Nanobody variants against FAD-dependent thymidylate synthase from Negativicutes

Target, FAD-dependent thymidylate synthase (possibly one domain of it): MIKLLSITPNYMEILQTAAGQCYQKNCPAGVIEHIIEAGHLSVLEHCSATFELDCSISVLLQITRHRHLSFTVQSSRGSELTSFYHTNNNALNVSLNEQMHNYSKLLASGGMSFEEAAYMLPKAAKYKLVVTGNFRAWFEYLPKRLCHRAQQEHQDIAAGIKTILAAEAPEIFNRNFMSCDHCSEWGCNFHV
Binder, the starting nanobody: QVQLQESGGGLEQPGGSLRLSCATSGVILRLYDMGWYRQAPGKQRELVATFLKRGIEVYADFVEGRFTISRDNAKNTVYLQMNGLRPEDTAVYYCHALREDSSSGSTDEYWGQGTQVTVSS

Computed backbone of the complex, before any changes:
């Protein structure tokens, strides 16, 4: 689940004003496009977007390494987790489902805290979170997590975020962030 | 030749339901992000829902759990089940197909002709 909670309204006016070229109203997308192509991404920091999403602890640990994103995360110490990331391996999914069921049974038995029962949670157990970033933070996040080298679950989350941002702020985000032609990653096995 | 053909629009009362269909040809659905956009008179086209090629469903805020996107690969068809219809849902609904190629950086993007949904107040 990925839900947009907020995005800066009138973002193009804000970005054009920040760039100091508001009198070039005849080509507003062209001004911002030139700034992006020149690598002057600091202008994008004046706008932001906030999402509600769920992800496994594996992805949570990865996304929280993005320094310019801000997070509020559901606590397994204060609430029951109820879902897990479904993999492409059926045997693993059966085992994960049984483990989530056993976790729920321990909580239902009483006398065990959420914190104690949380020791049973698999890495695939999903946490809910709110994440905020400015447009530069999202612009730099997307190519890193849409890349085929990223964990599949994180690629899926990044694709969902990109879909929403491309719809809401197309001048900034309606682009292909994935291009192996310009990749500098040495030793990559995903180039076609 | 890629073609996207929408159907299932029409006139409905508030609280009613409609099911939109997008019949596709010339695309392999599992390779595309398939979605629905809408455009009301005097407004810009806006995202309603997208079914990402890996099965992730993305919904706009205004959907509020009322709409469900689905895909039938065998029929080459994408659906939008619309429940709890409101007058503000009145718009032309467009089917959308997107595939971004990582190796070339190119983008394959296709639009249908649209189907009218009208919700009377």
């Amino acid at each position: 689940m990925i839900k947009l909670l907020s995005i800066t309204p009138n973002y193009m006016e804000i970005l054009q004003t920040a760039a100091g070229q508001c009198y070039q109203k005849n080509c507003p997308a062209g001004v911002i496009e030139h700034i992006i192509e020149a690598g002057h991404l600091s202008v994008l920091e004046h706008c932001s977007a906030t999402f509600e999403l769920d992800c496994s602890i594996s992805v949570l640990l990865q996304i929280t390494r993005h320094r310019h994103l801000s997070f509020t995360v559901q606590s397994s110490r204060g609430s029951e987790l109820t879902s897990f990331y479904h993999t492409n391996n059926n045997a693993l999914n059966v085992s994960l489902n049984e483990q989530m069921h056993n976790y729920s049974k321990l909580l239902a038995s009483g006398g065990m805290s959420f914190e104690e029962a949380a020791y049973m949670l698999p890495k695939a157990a999903k946490y809910k979170l709110v994440v905020t970033g400015n447009f530069r933070a999202w612009f730099e996040y997307l190519p890193k997590r849409l890349c085929h080298r990223a964990q599949q679950e994180h690629q899926d989350i990044a694709a969902g975020i990109k879909t929403i941002l491309a719809a809401e702020a197309p001048e900034i985000f309606n682009r292909n962030f994935m291009s192996c032609d310009h990749c500098s990653e040495w030793g990559c096995n995903f180039h076609v | 030749q890629v073609q996207l053909q929408e159907s299932g629009g029409g006139l409905e009362q508030p609280g009613g339901s409609l099911r939109l269909s997008c019949a596709t040809s010339g695309v392999i659905l599992r390779l595309y992000d398939m979605g629905w956009y809408r455009q009301a008179p005097g407004k810009q086209r806006e995202l309603v829902a997208t079914f990402l090629k890996r099965g992730i469903e993305v919904y706009a805020d205004f959907v509020e759990g009322r709409f469900t996107i689905s895909r039938d690969n065998a029929k080459n068809t994408v659906y939008l089940q619309m429940n709890g219809l409101r007058p503000e849902d009145t718009a032309v609904y467009y089917c959308h197909a997107l595939r971004e190629d990582s190796s070339s950086g190119s983008t394959d993007e296709y639009w249908g002709q649209g189907t009218q949904v009208t919700v009377s107040s």

The target belongs to a family of flavin-dependent enzymes that make the thymidylate needed for DNA synthesis. Residues are numbered sequentially along each chain as shown, so the nanobody numbers do not follow an antibody scheme. Structures and outcomes alike were computed, none was measured, and whether any of these designs really binds is unknown.

The site on the target combined helical residues between Gln152 and Glu168, a strand near the start of the chain, and loops that include His148 and the stretch around Asn176. In the starting model, the nanobody's CDR2 lay against the helical part: Thr50 on Thr163, Leu52 on Ala159, Arg54 on Gln152 and Asp156, Ile56 on Asp156, and Val58 on Ile164. Framework residue Leu47 added a contact with Ala167. CDR3 covered the loops, with Glu100 in a salt bridge to Lys162, Ser102 hydrogen-bonded to His148, and the backbones of Asp101, Gly105 and Ser106 hydrogen-bonded to Asn176. This design was the first reference. Each variant was compared with the reference of the moment, and replaced it only if it was predicted to be better.

The first variant carried R54N in CDR2. Arg54 of the binder hydrogen-bonded to Gln152 of the target and packed against Gln152 and Asp156. When R54N was put into the binder, predicted affinity for the target fell by a large margin, and the reference stayed. No dependable placement of Asn54 emerged from the model, so its contacts could not be read. Asparagine is polar but shorter and uncharged, and the likely loss was arginine's reach and its positive charge near Asp156.

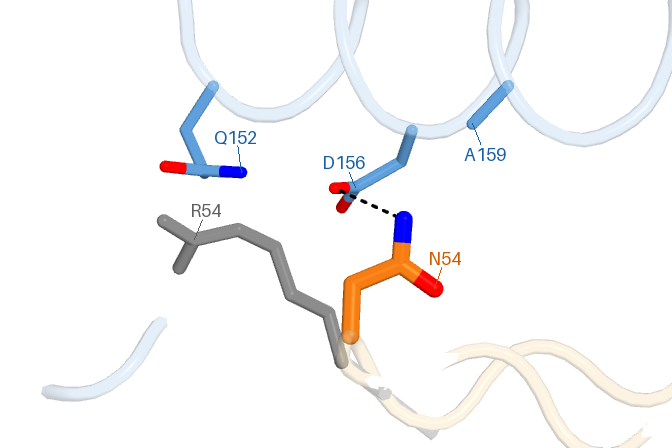
Close-up of R54N, with the old side chain in gray, the new one in orange, and target residues Gln152, Asp156 and Ala159 in blue. Here and below, any dashes link polar atoms that lie close in one sampled model; a bond that most other predictions lack is treated as absent in the text.

The next variant was L52Y, also in CDR2. Leu52 packed on the small target residue Ala159. The takeaway for L52Y was that predicted binding deteriorated badly, so the reference was kept. The model gave no trustworthy position for Tyr52. Tyrosine is larger than leucine and carries a hydroxyl, so crowding against the helical surface is a plausible cause, though not a demonstrated one.

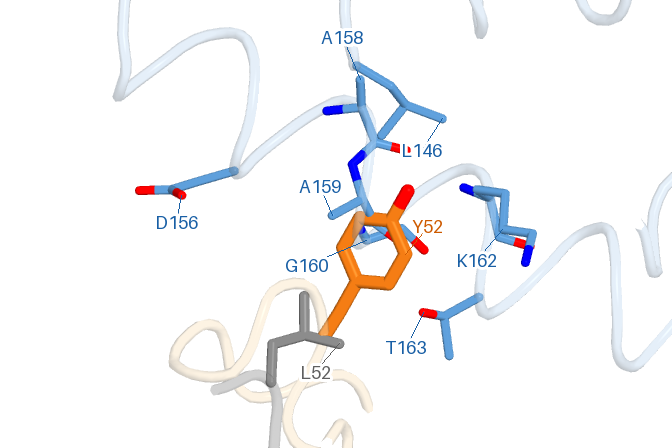
Close-up of L52Y, laid onto the earlier design's pose, with target residues including Ala159, Lys162 and Thr163.

In CDR3, E100R reversed a charge. Glu100 formed a salt bridge with Lys162 of the target and packed on Asn176. In the E100R variant, the binder's hold on the target was predicted to be much weaker, and the reference did not change. The new side chain could not be placed with confidence. The probable reason is simple: arginine would set a positive charge against the positive Lys162, where glutamate had offered an opposite one.

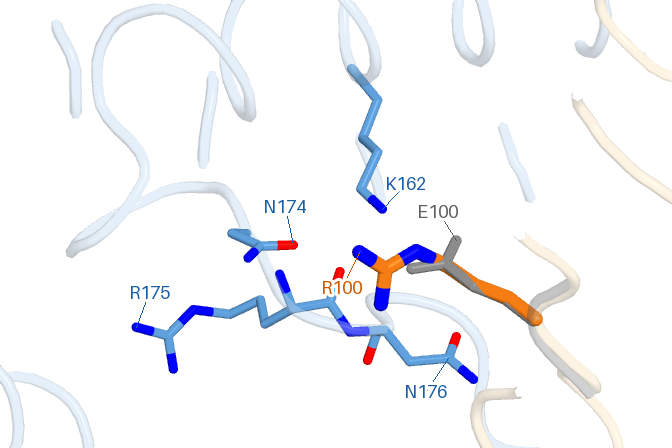
Close-up of E100R, laid onto the earlier design's pose, with target residues Lys162, Asn174, Arg175 and Asn176.

S104Y changed a CDR3 residue at the margin of the interface, where Ser104 came only marginally close to Asp181 of the target. When S104Y was put into the binder, predicted affinity for the target held at about the same level, and the reference was retained. Tyr104 made no lasting contact with the target. The added aromatic bulk probably pointed to where there was little to gain or to disturb.

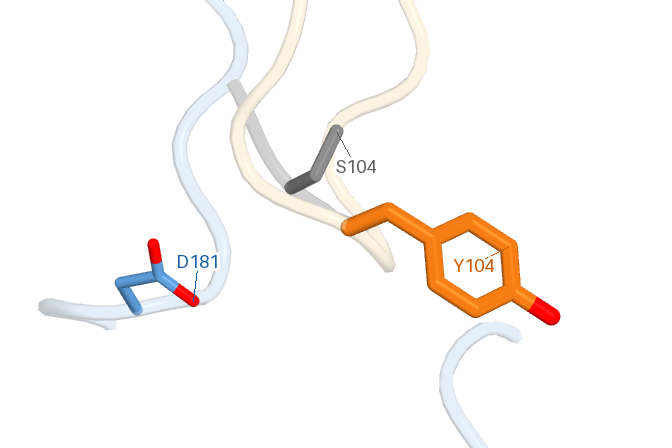
Close-up of S104Y, with target residue Asp181.

One position further on, G105Y replaced a residue that has no side chain at all. Gly105 contributed through its backbone, which hydrogen-bonded to Asn176 of the target. The takeaway for G105Y was a large predicted loss of binding, and the reference stood. No reliable arrangement was found for Tyr105. A bulky ring in place of a bare glycine may have crowded this close backbone contact.

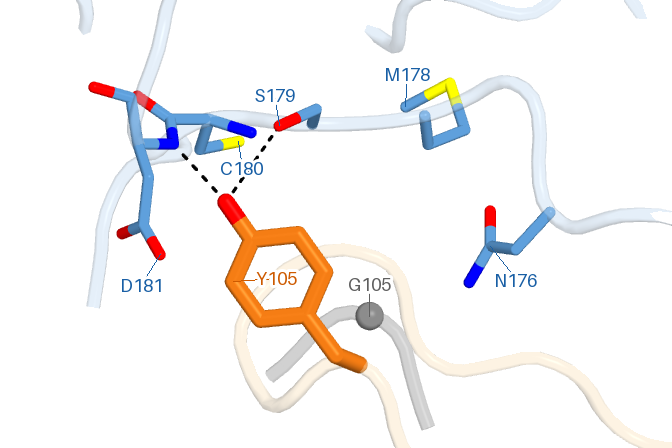
Close-up of G105Y, with target residues Asn176, Met178, Ser179, Cys180 and Asp181.

T50I returned to CDR2. Thr50 of the binder packed on Thr163 of the target. In the T50I variant, the binder's hold on the target was predicted to be far weaker, so the reference was unchanged. The pose around Ile50 was too uncertain to interpret. Isoleucine is somewhat larger than threonine and lacks its hydroxyl, so either the lost polarity or the added bulk may have been at fault.

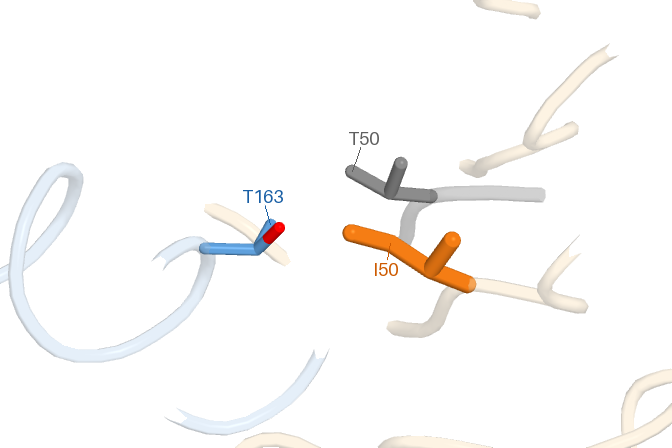
Close-up of T50I, with target residue Thr163.

R54A cut the arginine side chain back to a methyl group. As before, Arg54 had bonded to Gln152 and packed on Gln152 and Asp156. When R54A was put into the binder, predicted affinity for the target dropped steeply, and the reference remained. The model did not settle on a position for Ala54. Alanine has neither charge nor length, so it could not be expected to replace what arginine did beside Asp156.

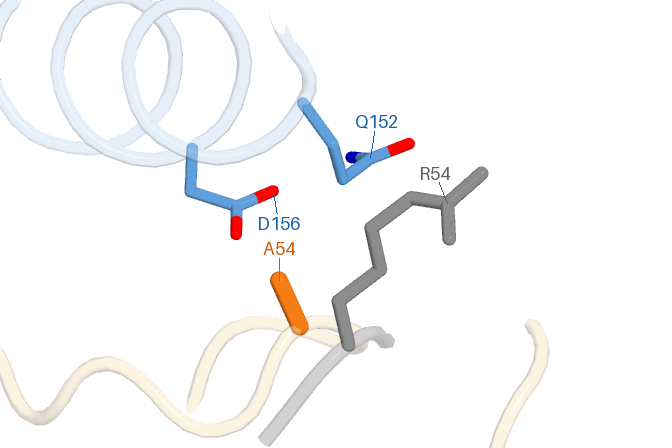
Close-up of R54A, with target residues Gln152 and Asp156.

A double variant then combined S103A and G105E in CDR3. Ser103 only skirted Cys180 and Asp181 of the target, while the backbone of Gly105 hydrogen-bonded to Asn176. The takeaway for the pair was that predicted binding deteriorated severely, and the reference was kept. Neither new residue could be placed dependably. Glutamate, like tyrosine in the earlier variant, put a sizeable side chain where glycine had none, but the two changes were made together and their effects cannot be separated.

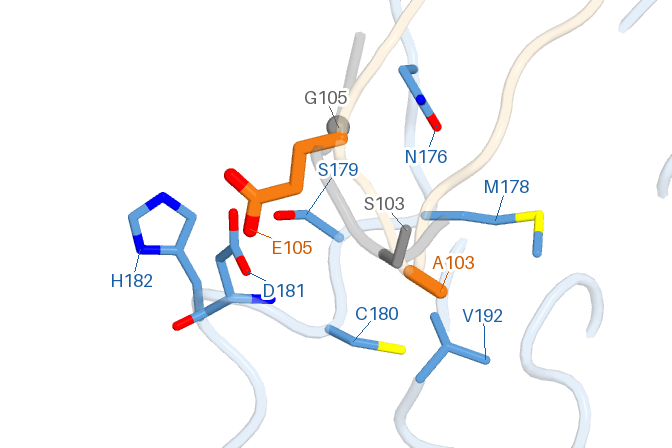
Close-up of S103A and G105E, laid onto the earlier design's pose, with target residues including Asn176, Cys180, Asp181 and Val192.

Another pair, R54L and E100Y, changed both charged contacts of the starting interface: Arg54 with Gln152 and Asp156, and Glu100 with Lys162 and Asn176. In this variant, the binder's hold on the target was predicted to be much weaker, and the reference stayed. No firm pose was available for either new side chain. Both replacements are uncharged, so the likely cause was the loss of charge opposite Asp156, opposite Lys162, or both.

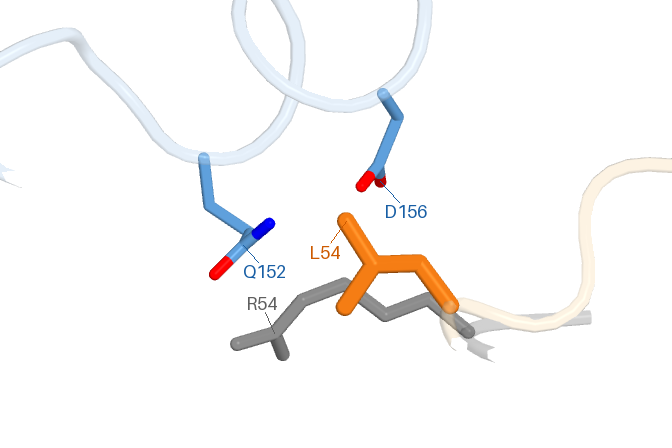
Close-up of R54L, laid onto the earlier design's pose, with target residues Gln152 and Asp156.

E100K and S102W were tried together in CDR3. Glu100 held its salt bridge with Lys162 and its packing on Asn176. Ser102 hydrogen-bonded to His148, packed on Met178, and shared a backbone-to-backbone hydrogen bond with Cys180. When both changes were put into the binder, predicted affinity for the target fell heavily, and the reference was not replaced. Neither residue was modelled with confidence. Lysine would bring like charge to Lys162, and tryptophan is far larger than serine, but the share of each is unknown.

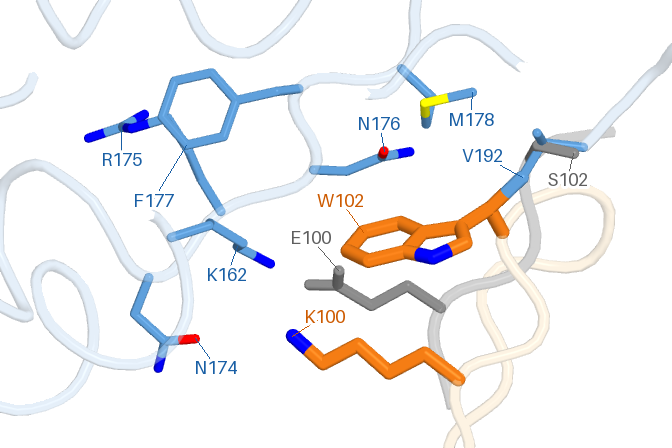
Close-up of E100K and S102W, with target residues including Lys162, Asn176 and Met178.

L98F changed a residue near the start of CDR3. Leu98 came no more than loosely near Lys162 of the target. The takeaway for L98F was that predicted binding improved, and the variant became the new reference. Phe98 itself made no steady contact with the target. Instead the whole pose shifted. Leu47 now also packed on Ile164, and Ile56 on Ile2 and Ile157, while contacts from Glu100 and Asp101 to Asn176 and from Ser102 to Cys180 were lost. The benefit was therefore probably indirect, with more greasy packing outweighing the lost loop contacts.

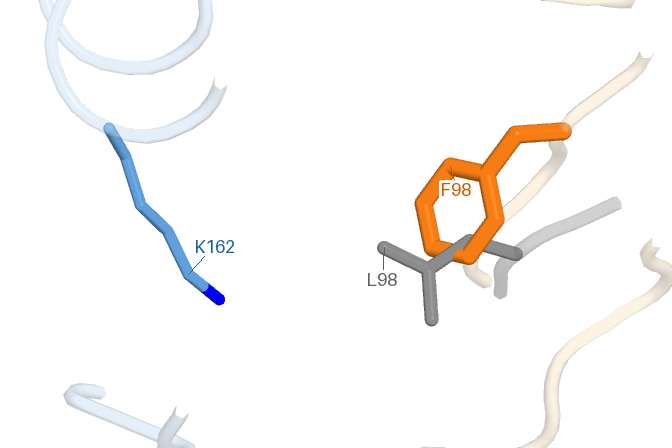
Close-up of L98F, with target residue Lys162.

With L98F carried forward, I56R was tested in CDR2. Ile56 now packed on Ile2, Asp156 and Ile157 of the target. In the I56R variant, the binder's hold on the target was predicted to be far weaker, and the L98F reference stayed. Arg56 had no dependable position. Arginine might have been drawn to Asp156, but a charged side chain is a poor match for the two isoleucines, which is the likelier explanation.

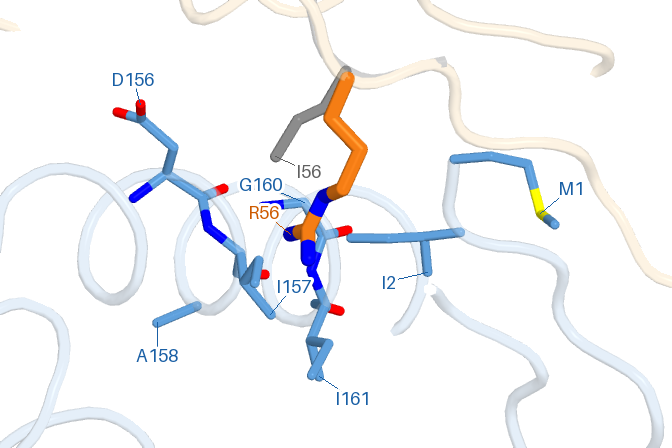
Close-up of I56R, laid onto the earlier design's pose, with target residues including Ile2, Asp156 and Ile157.

T50L and R54N were then combined. In the reference, Thr50 still packed on Thr163, while Arg54 packed on Gln152 and Asp156 and now formed a salt bridge with Asp156. When the pair was put into the binder, predicted affinity for the target fell sharply, and the reference held its place. Neither new residue settled into a believable pose. Asparagine cannot form that salt bridge, and R54N alone had done badly in the starting design, so it may account for much of the loss. T50L was not isolated.

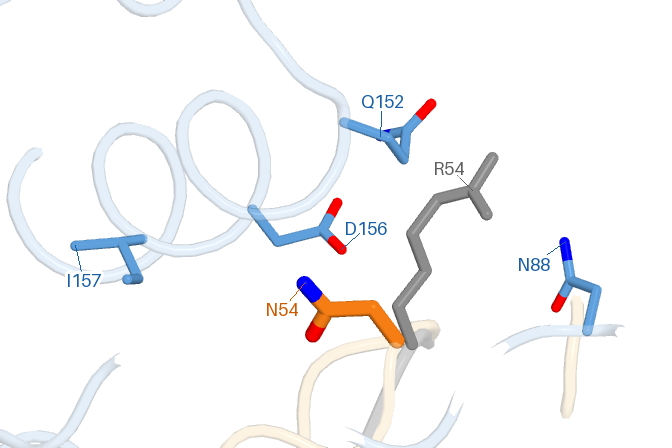
Close-up of R54N from this double variant, laid onto the earlier design's pose, with target residues Asn88, Gln152, Asp156 and Ile157.

S104T made a small change in CDR3, adding a methyl group to a residue that by then had no steady contact with the target. The takeaway for S104T was that predicted binding improved, and the reference now carried L98F and S104T. Thr104 made no steady contact either, so the contacts do not explain the gain.

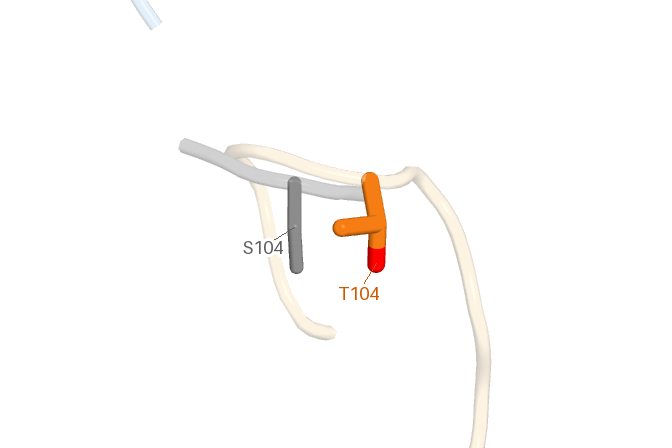
Close-up of S104T, with no target residue close enough to be drawn.

I56T came back to the CDR2 residue packed on Ile2, Asp156 and Ile157. In the I56T variant, the binder's hold on the target was predicted to be much weaker, and the reference was unchanged. Here the pose could be read: Thr56 kept its packing on Ile2 but lost Asp156 and Ile157. Threonine is smaller and more polar than isoleucine, and probably filled this greasy spot poorly.

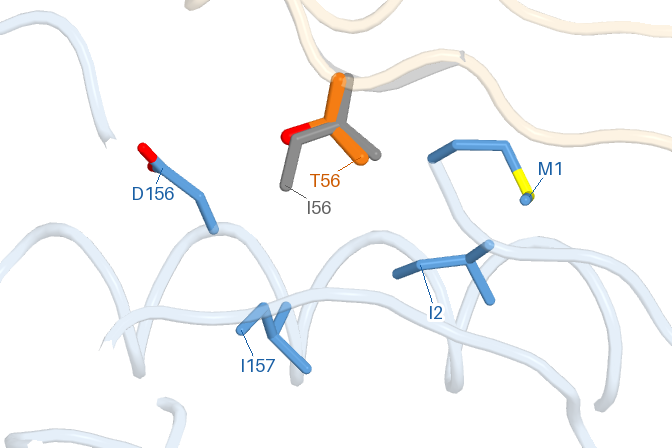
Close-up of I56T, with target residues Met1, Ile2, Asp156 and Ile157.

I56L tested a closer relative at the same place, against the same three target residues. When I56L was put into the binder, predicted affinity for the target held about level, so the reference was kept. Leu56 packed on Met1 and Ile2 and gave up Asp156 and Ile157. Since threonine lost those same two contacts and fared far worse, the size and greasiness of the side chain appear to matter more than the exact set of neighbours.

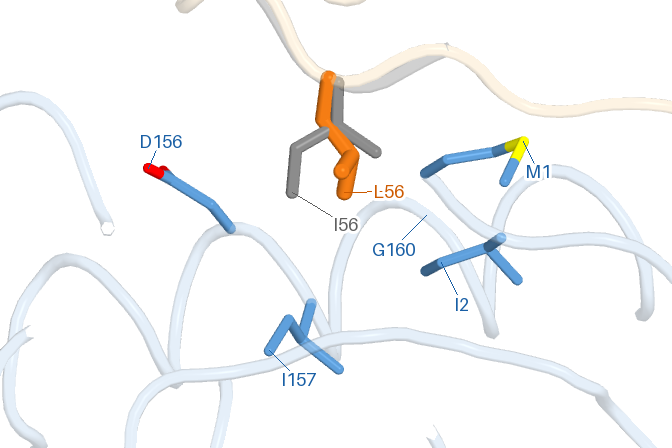
Close-up of I56L, with target residues Met1, Ile2, Asp156, Ile157 and Gly160.

M34V and S103R were introduced together. Met34, in CDR1, had no steady contact with the target, and Ser103, in CDR3, only grazed Val192. The takeaway for the pair was that predicted binding improved, and the reference now carried M34V, L98F, S103R and S104T. Arg103 packed on Val192, which its longer side chain could plausibly reach. Val34 still touched nothing on the target. Elsewhere, Asp61 gained packing on Leu5 and Thr50 lost Thr163. The gain cannot be assigned to either change alone.

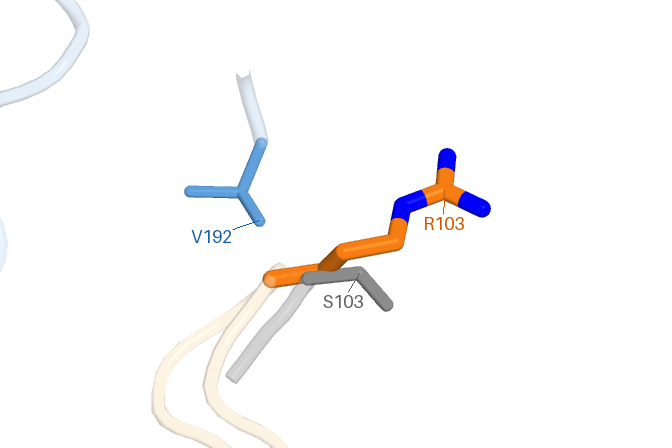
Close-up of S103R, with target residue Val192.

R54H replaced the arginine that packed on Gln152 and Asp156 and held the salt bridge with Asp156. In the R54H variant, the binder's hold on the target was predicted to be weaker, a plain loss rather than a collapse, and the reference stayed. His54 still packed on Asp156 but lost Gln152 and the salt bridge, and Leu52 lost its packing on Thr163. Histidine is shorter and often uncharged, which fits a partial replacement of arginine.

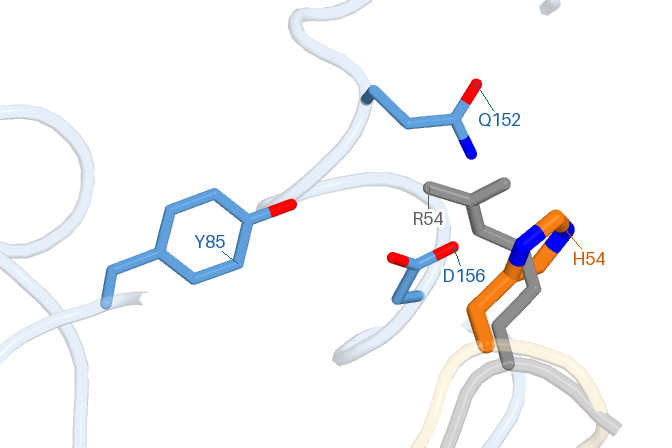
Close-up of R54H, with target residues Tyr85, Gln152 and Asp156.

The best design overall was therefore the reference with M34V, L98F, S103R and S104T, predicted to bind far better than the starting nanobody.

Final binder: QVQLQESGGGLEQPGGSLRLSCATSGVILRLYDVGWYRQAPGKQRELVATFLKRGIEVYADFVEGRFTISRDNAKNTVYLQMNGLRPEDTAVYYCHAFREDSRTGSTDEYWGQGTQVTVSS

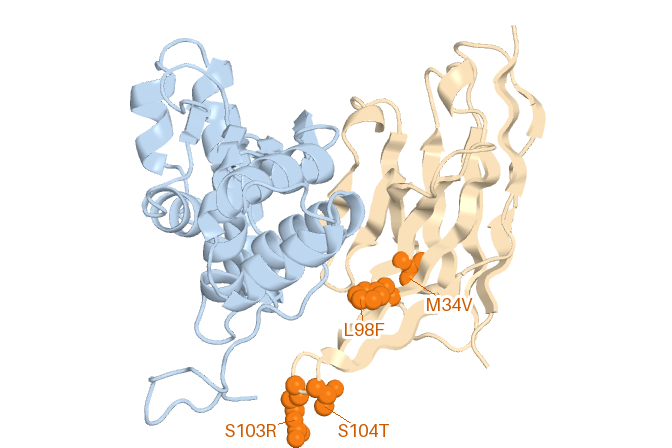
The whole final complex, with the target in pale blue, the binder in pale orange, and the side chains that differ from the start as orange spheres.

For this target, the predictions favor a CDR2 that combines greasy packing with one well-placed positive charge. Position 54 wants arginine, which in the final model packed on Gln152 and Asp156 and formed a salt bridge with Asp156. Every replacement tried there was predicted to be worse, with histidine losing least. Position 56 wants a sizeable greasy side chain beside Ile2: isoleucine and leucine came out level, while threonine and arginine did badly. Leucine at 52, on Ala159 and Thr163, is best left alone, since tyrosine was costly. Threonine at 50 also looks worth keeping, although its contact with Thr163 was absent from the final model, so that contact cannot be the whole reason.

Around these, Leu47 and Val58 packed on Ile164, and Tyr59 shared backbone hydrogen bonds with Ile2 and Leu4 along the target's strand. None of these three was varied, so their importance is inferred from contacts alone.

In CDR3, position 100 wants a negative charge facing Lys162. Arginine there was predicted to be very harmful, and lysine and tyrosine appeared only in failed pairs. Glycine at 105 is the safer choice: tyrosine alone was costly, and glutamate failed in company. Ser102 kept its hydrogen bond to His148, and tryptophan there was never tested by itself. Position 104 is tolerant, with threonine favored over serine for no visible reason. Arginine at 103 may help through Val192, but it arrived together with M34V. Phenylalanine at 98 is favored, probably because of how it resettles the binder rather than through any contact of its own.

The things to avoid are positive charge opposite Lys162, loss of the arginine opposite Asp156, polar or charged side chains at position 56, and added bulk at positions 52 and 105.